The target was a putative cyclic phosphodiesterase from Roseobacter.

Target sequence: MDHNKPVPHSVWLCPQIGQGPPLTEEIAAYAQRFGTAVFEPHVTLLGDLRTAPQLTVAACRSLSGRLPKTTACISRVSQTADFFMSLFLDLDITEAVTSARAELASALGMALPQPFRPHLSLAYGLPAGEPGQQALQELSDRLVGQTLTLHELKVVFSAKEIAIEDWRAIHVEHLN

Starting minibinder: MREDIKEFLEAFEEYIDEGDEDALRDFMFSFADEFNYSSATVQEVNELFNVVSEYEDEFYDAIEDFMTEFADRFKRAQ

The predicted pose of the binder on its target:
């Protein structure tokens, strides 16, 4: 990695694991079946950030005192042709999350990217037609209507140009 | 780039060339103690951090400590 260039990073909200839907297991299953990447379950609030990471960390630290842990409801299992939105869960989130995202963008001196489609990916870059309509329906039957507890705010070195295996968190705030 | 940051960076490069990490740390934190955080913009702080972070490989602890503390003070003043 070139230390003389800004390292792109993201701010994630992460669900509590070990209760509710088995997100880590679902991600691992698609990785095993299709040879796709394994990654932590997360909701991206802002991505492709080019500010100094220390400013992002400071903003997240300040935000964490005003953003409580919240729930999100899985509303739909969805796909697009985008590599990073290949198989994902659409989420109904609270206004606290939407407000936190806007506050964070303002604190970082950036325009708020629009539109915002809050979601949690289960797989990146699946082959066309996969996992198939029956598999999508079975996944929907298991997951839609379940809730996630979004309990951590993370700053993560992650971006389209960083190999997923190299993504790593540099800061974690626990939401209360 | 605002003038106080420009003056800091000119002296900072001299401390880098001298290679004394303790002196560099004292210099950077003296600047952090004198800086007017409420008058600064995110862009100005980013400009500062873009230059100093280029030297993280040589003086990681001093530079990381400085940037972390500076960013925290900047955010608290906002």

Nothing here was measured in the laboratory: structures and binding effects alike were computational predictions.

## Trial 1: Position 53

We began with Ser53Ala in the binder's third helix, and the modelled interaction was essentially unchanged. Serine had no consistent contact with the target, and alanine only grazed the target's His3, so the hydroxyl probably had little to contribute. The starting sequence remained the working design.

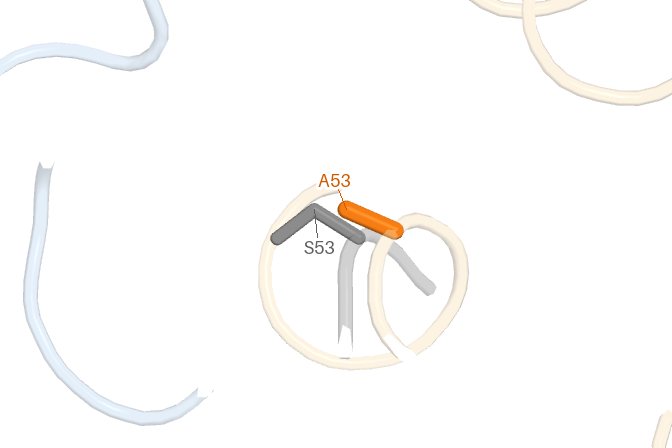
Ser53Ala, with the old side chain in gray and the new in orange; target residues, blue in the close-ups, are too distant to be drawn here. In every panel, a dashed line is a polar contact in that particular model; the discussion ignores those that don't recur across predictions.

## Trial 2: Position 56

Glu56Tyr, on the same helix, left the modelled interface about where it was. Glutamate had brushed the target's Gln54, whereas tyrosine formed a hydrogen bond with it. The new bond brought no clear benefit in this setting, and the edit was set aside.

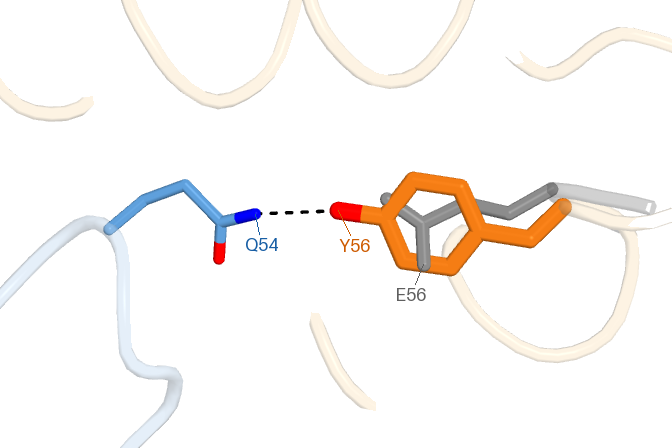
Glu56Tyr with the target's Gln54.

## Trial 3: Positions 5, 68 and 74

With Ile5Met + Thr68Asn + Phe74Leu, the modelled interaction got stronger. Position 5, in the first helix, made no lasting target contact in either form. In the fourth helix, Asn68 settled against the target's Gln54, which threonine had only skimmed, while Leu74 gave up most of phenylalanine's contact with the target's Leu55.

The third helix adjusted too. The binder's Gln43 gained a hydrogen bond to the backbone of the target's Gly109, and the binder's Asn46 came to rest on Leu55 as Val45 left it. We could not credit any one edit, and all three entered the working design.

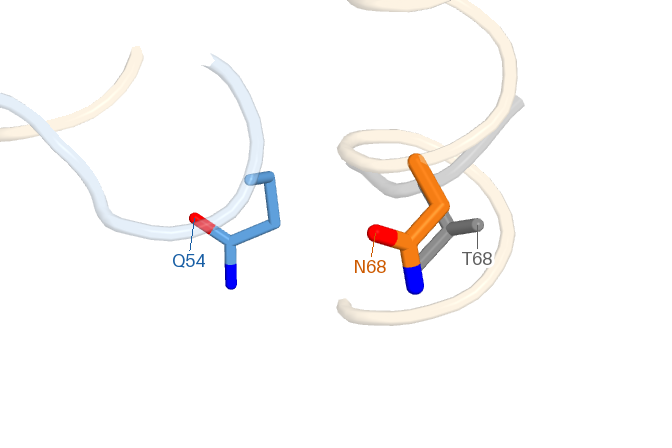
Thr68Asn with the target's Gln54.

## Trial 4: Positions 54, 56 and 67

The modelled interface deteriorated sharply with Glu54Gln + Glu56Val + Met67Gln. Beforehand, the binder's Glu54 had lightly touched the target's Asn4, while Glu56 grazed the target's Gln54 and Met67 lay against it. The variant could not be placed on the target with confidence, so there were no reliable new contacts to explain the loss. It was discarded.

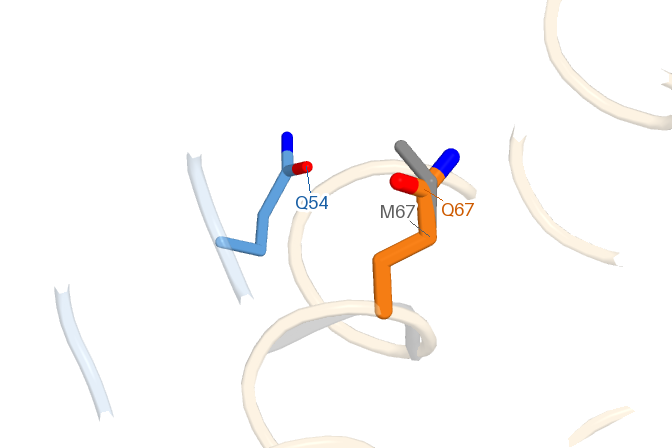
Met67Gln with the target's Gln54, the variant laid onto the earlier design's pose.

## Trial 5: Position 56

Glu56Tyr was tried on the updated working design, and the modelled interface improved. As before, a glancing contact with the target's Gln54 became a hydrogen bond. Tyrosine's long, rigid side chain can present a hydroxyl to such an amide, but the bond alone did not explain the different outcome. Its value apparently depended on the edits from trial 3. Tyr56 was carried forward.

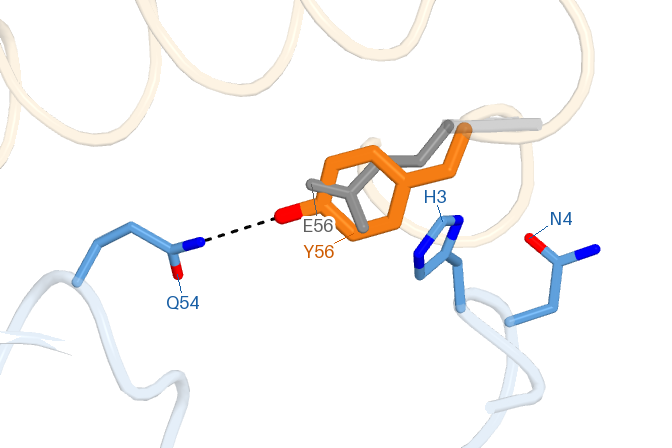
Glu56Tyr with the target's His3, Asn4 and Gln54.

## Trial 6: Position 56

Tyr56Asp made the modelled interaction weaker. Aspartate lost the bond to the target's Gln54 and instead packed against and hydrogen-bonded to the target's Asn4, close to the negatively charged Asp2. The binder's Asp57 also approached Asp2.

The binder's Ser53 and Tyr60 picked up contacts with the target's Lys5 and His3, respectively, but its Glu64 and Asn68 let go of Gln54. Repulsion between the acids plausibly contributed to the decline. Tyrosine stayed.

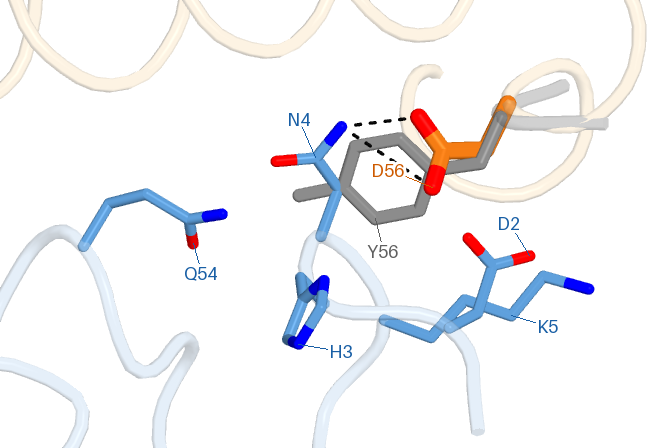
Tyr56Asp with the target's Asp2, His3, Asn4, Lys5 and Gln54.

## Trial 7: Position 75

After Lys75Ile, near the end of the fourth helix, the modelled interaction became much stronger. Lysine had stretched across the target's Ala58, Ala59, Ser62 and Ala107, while isoleucine touched just Ala58 and Ala59.

Why would a smaller footprint help? These helical alanines offer a nonpolar surface with no negative charge to compensate a lysine. Isoleucine probably covered it without the cost of drawing a charged group away from water. Ile75 joined the working design.

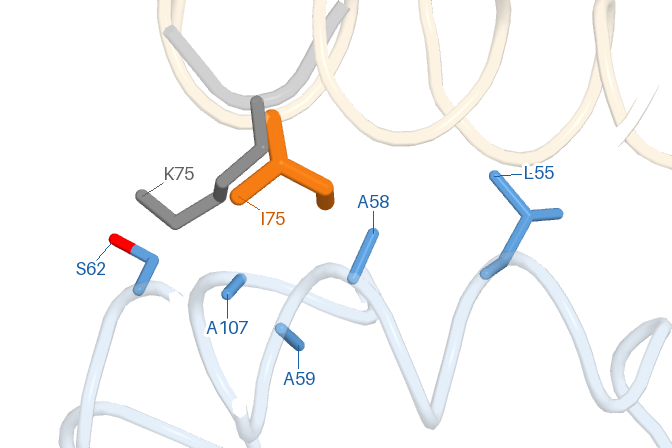
Lys75Ile with the target's Leu55, Ala58, Ala59, Ser62 and Ala107.

## Trial 8: Position 67

Met67Glu caused the modelled interface to deteriorate badly. Glutamate still lay against the target's Gln54, but the binder's Glu64 lost its hydrogen bond to that residue, and Asn68 and Ala71 lost their packing on it. Flexible, nonpolar methionine may have helped seat the fourth helix in a way a charged side chain could not. We kept Met67.

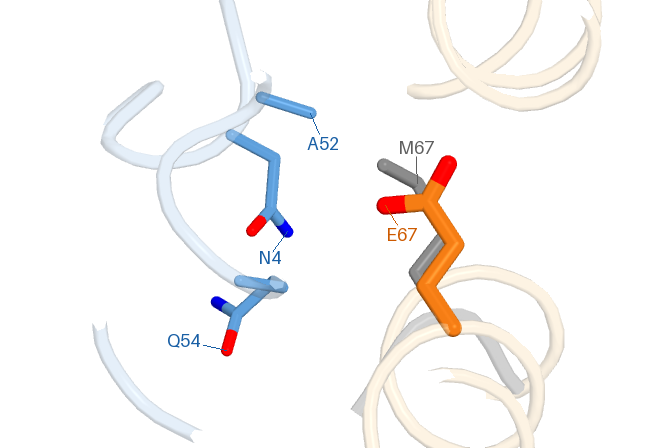
Met67Glu with the target's Asn4, Ala52 and Gln54.

## Trial 9: Positions 46, 67 and 72

A far weaker modelled interaction followed Asn46Tyr + Met67Gln + Asp72Glu. Tyr46 packed on the target's Thr51 and Ala52, but lacked asparagine's bond to the Ala52 backbone and its contact with Leu55. Gln67 kept its packing on the target's Gln54 and added a hydrogen bond, and Glu72 preserved the salt bridge to the target's Arg61.

Meanwhile, the binder's Gln43 released Gly109, and its Glu64 and Asn68 released Gln54. Every polar replacement of Met67 had now accompanied a large loss, though these edits could not be separated. None was retained.

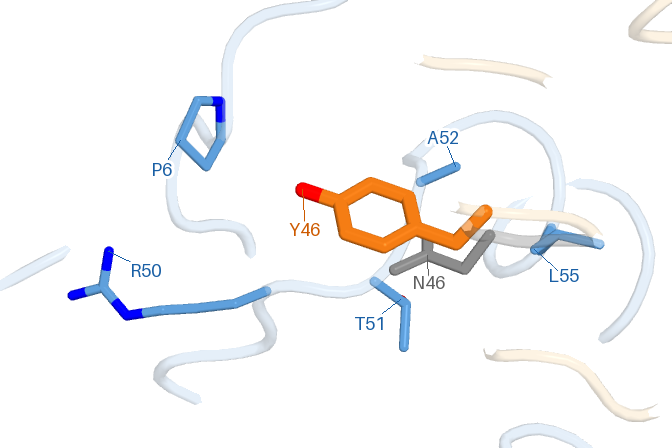
Asn46Tyr with the target's Pro6, Arg50, Thr51, Ala52 and Leu55.

## Trial 10: Position 64

With Glu64Lys in the fourth helix, the modelled interface deteriorated. Glutamate had hydrogen-bonded to the target's Gln54, whereas lysine found no steady partner, and the binder's Asn68 slipped off Gln54 as well. A carboxylate can accept a hydrogen bond from a glutamine amide and lysine cannot, which may explain the difference. Glu64 remained.

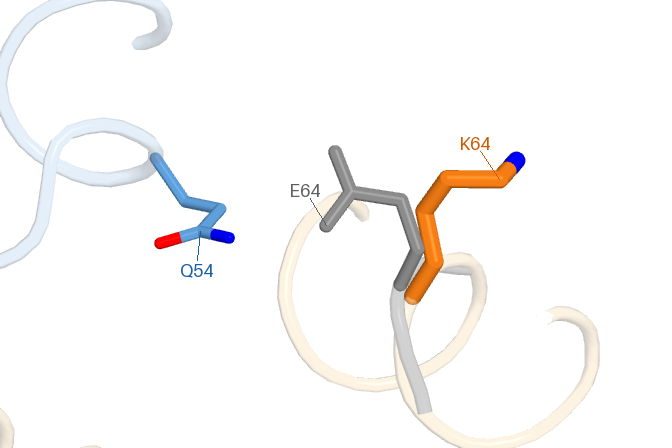
Glu64Lys with the target's Gln54.

## Trial 11: Position 49

The modelled interaction got much weaker with Phe49Ile, in the third helix. Isoleucine still touched the target's Ala52 and Leu55, yet the binder's Glu64 and Asn68 lost their hold on Gln54. Being hydrophobic was evidently insufficient: the broad aromatic ring may have filled this space in a way that also positioned the neighboring helix. Phenylalanine was kept.

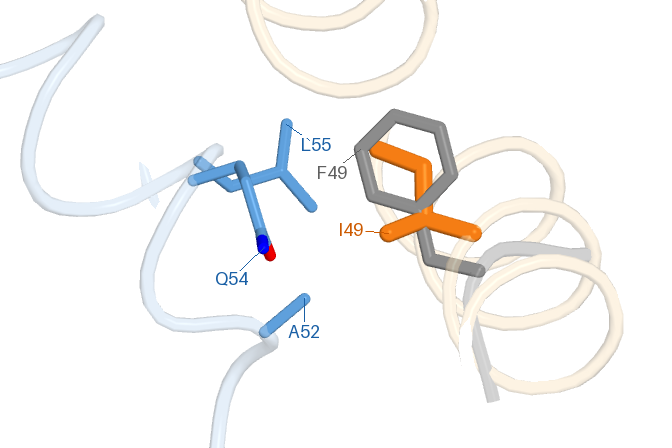
Phe49Ile with the target's Ala52, Gln54 and Leu55.

## Trial 12: Position 64

Glu64Asp made no appreciable difference to the modelled interaction. The shorter acid maintained the hydrogen bond to the target's Gln54, and the binder's Tyr56 added packing on the target's His3. The carboxylate seemed to matter more than its reach. The working design did not change.

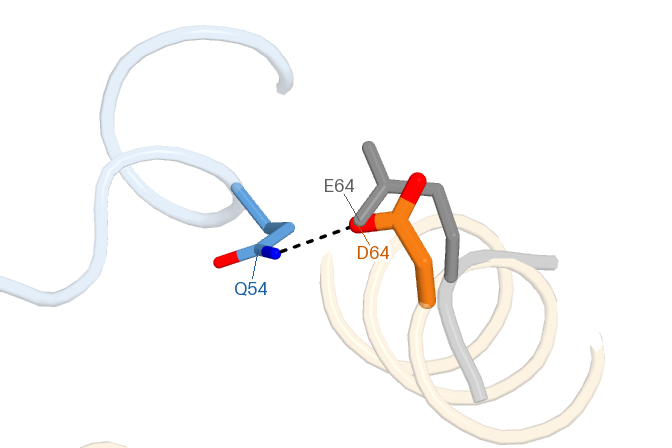
Glu64Asp with the target's Gln54.

## Trial 13: Positions 11, 53 and 64

Under Ala11Gly + Ser53Ala + Glu64Asp, the modelled interface held steady. Position 11, in the first helix, had no regular target contact before or after. Ala53 brushed the target's Asn4 where serine had made no steady contact, and Asp64 again bonded to the target's Gln54. The set was tolerated but not adopted.

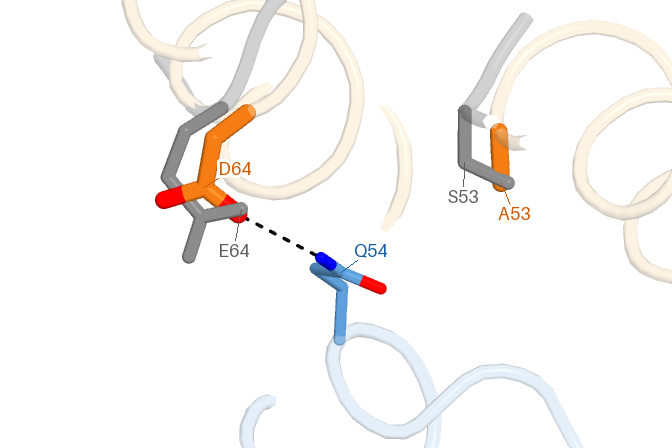
Glu64Asp and Ser53Ala with the target's Gln54.

## Trial 14: Position 56

For Tyr56Ser, the modelled interaction stayed about as strong. Serine exchanged the bond to the target's Gln54 for bonds to its Asp2 and Asn4, also packing on Asn4. The binder's Tyr60 met Asp2, and its Asp57 formed a salt bridge with the target's Lys5 despite nearing the like-charged Asp2.

The binder's Glu64 and Asn68 lost Gln54 here too, so the new contacts apparently compensated. Neutral serine could bond to Asp2, which supported repulsion as the explanation for aspartate's result. Tyr56 stayed in place.

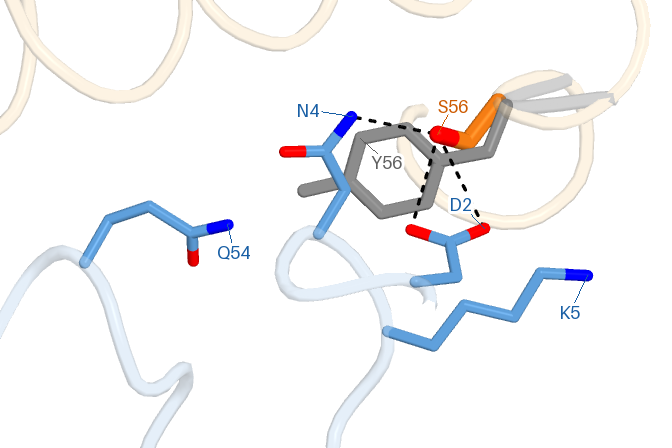
Tyr56Ser with the target's Asp2, Asn4, Lys5 and Gln54.

## Trial 15: Positions 42, 54 and 64

Val42Thr + Glu54Arg + Glu64Val weakened the modelled interaction. Thr42, in the third helix, retained valine's contact with the target's Leu108 and added packing on Leu55 and a hydrogen bond to the Ala107 backbone. The binder's Arg54 lost glutamate's faint contact with the target's Asn4.

Val64, unable to hydrogen-bond through its side chain, only skimmed the target's Gln54, and the binder's Asn68 came away from it. That resembled Glu64Lys, although the responsible edit was not isolated. The set was dropped.

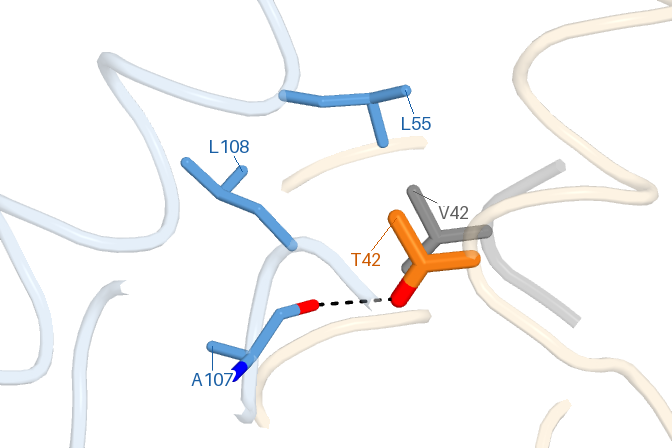
Val42Thr with the target's Leu55, Ala107 and Leu108.

## Trial 16: Position 46

Asn46His led the modelled interface to deteriorate. Histidine preserved the packing on the target's Thr51 and the bond to its Ala52 backbone, but lost Leu55, and the binder's Gln43 no longer bonded to the target's Gly109. The ring may have fitted this loop less well than the compact amide, so we kept asparagine.

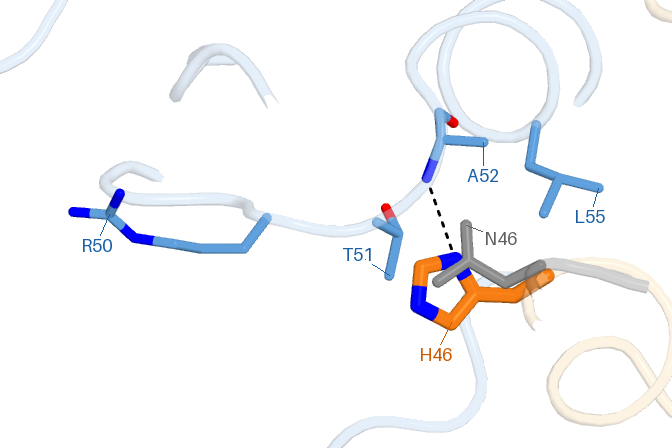
Asn46His with the target's Arg50, Thr51, Ala52 and Leu55.

## What the target wants

The best design was the one reached in trial 7, carrying Ile5Met + Glu56Tyr + Thr68Asn + Phe74Leu + Lys75Ile. Its interface was confidently predicted, and its modelled interaction was far stronger than at the start.

Final sequence: MREDMKEFLEAFEEYIDEGDEDALRDFMFSFADEFNYSSATVQEVNELFNVVSEYYDEFYDAIEDFMNEFADRLIRAQ

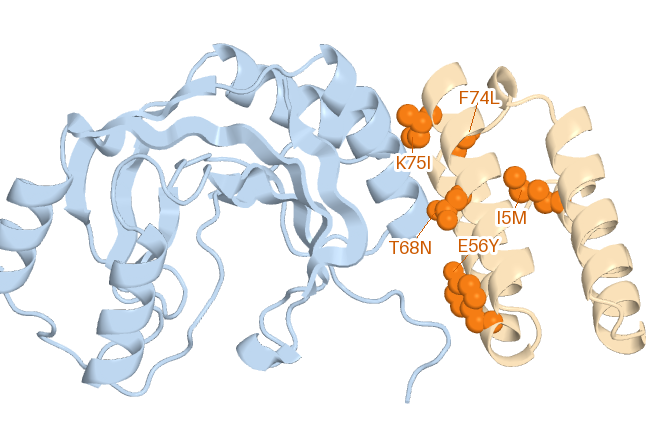
The final complex, with the target in pale blue, the binder in pale orange and side chains that differ from the start as orange spheres.

The predictions favored nonpolar side chains of the right shape: the binder's Ile75 over the target's Ala58 and Ala59, aromatic Phe49 over Ala52 and Leu55, and Met67 against Gln54. Around that glutamine they also favored an acid of either length at binder position 64 and tyrosine at 56, with serine a comparable alternative through other contacts. At 46, they preferred compact asparagine, bonded to the target's Ala52 backbone.

The binder's Val42 on Leu108, Gln43 at Gly109, Asn68 on Gln54, Ala71 on Gln54 and Leu55, and Asp72 paired with Arg61 completed the interface, though none was tested alone.

The predictions argued against charge at binder position 67, lysine at 64 or 75, aspartate at 56, isoleucine at 49 and a bulky ring at 46.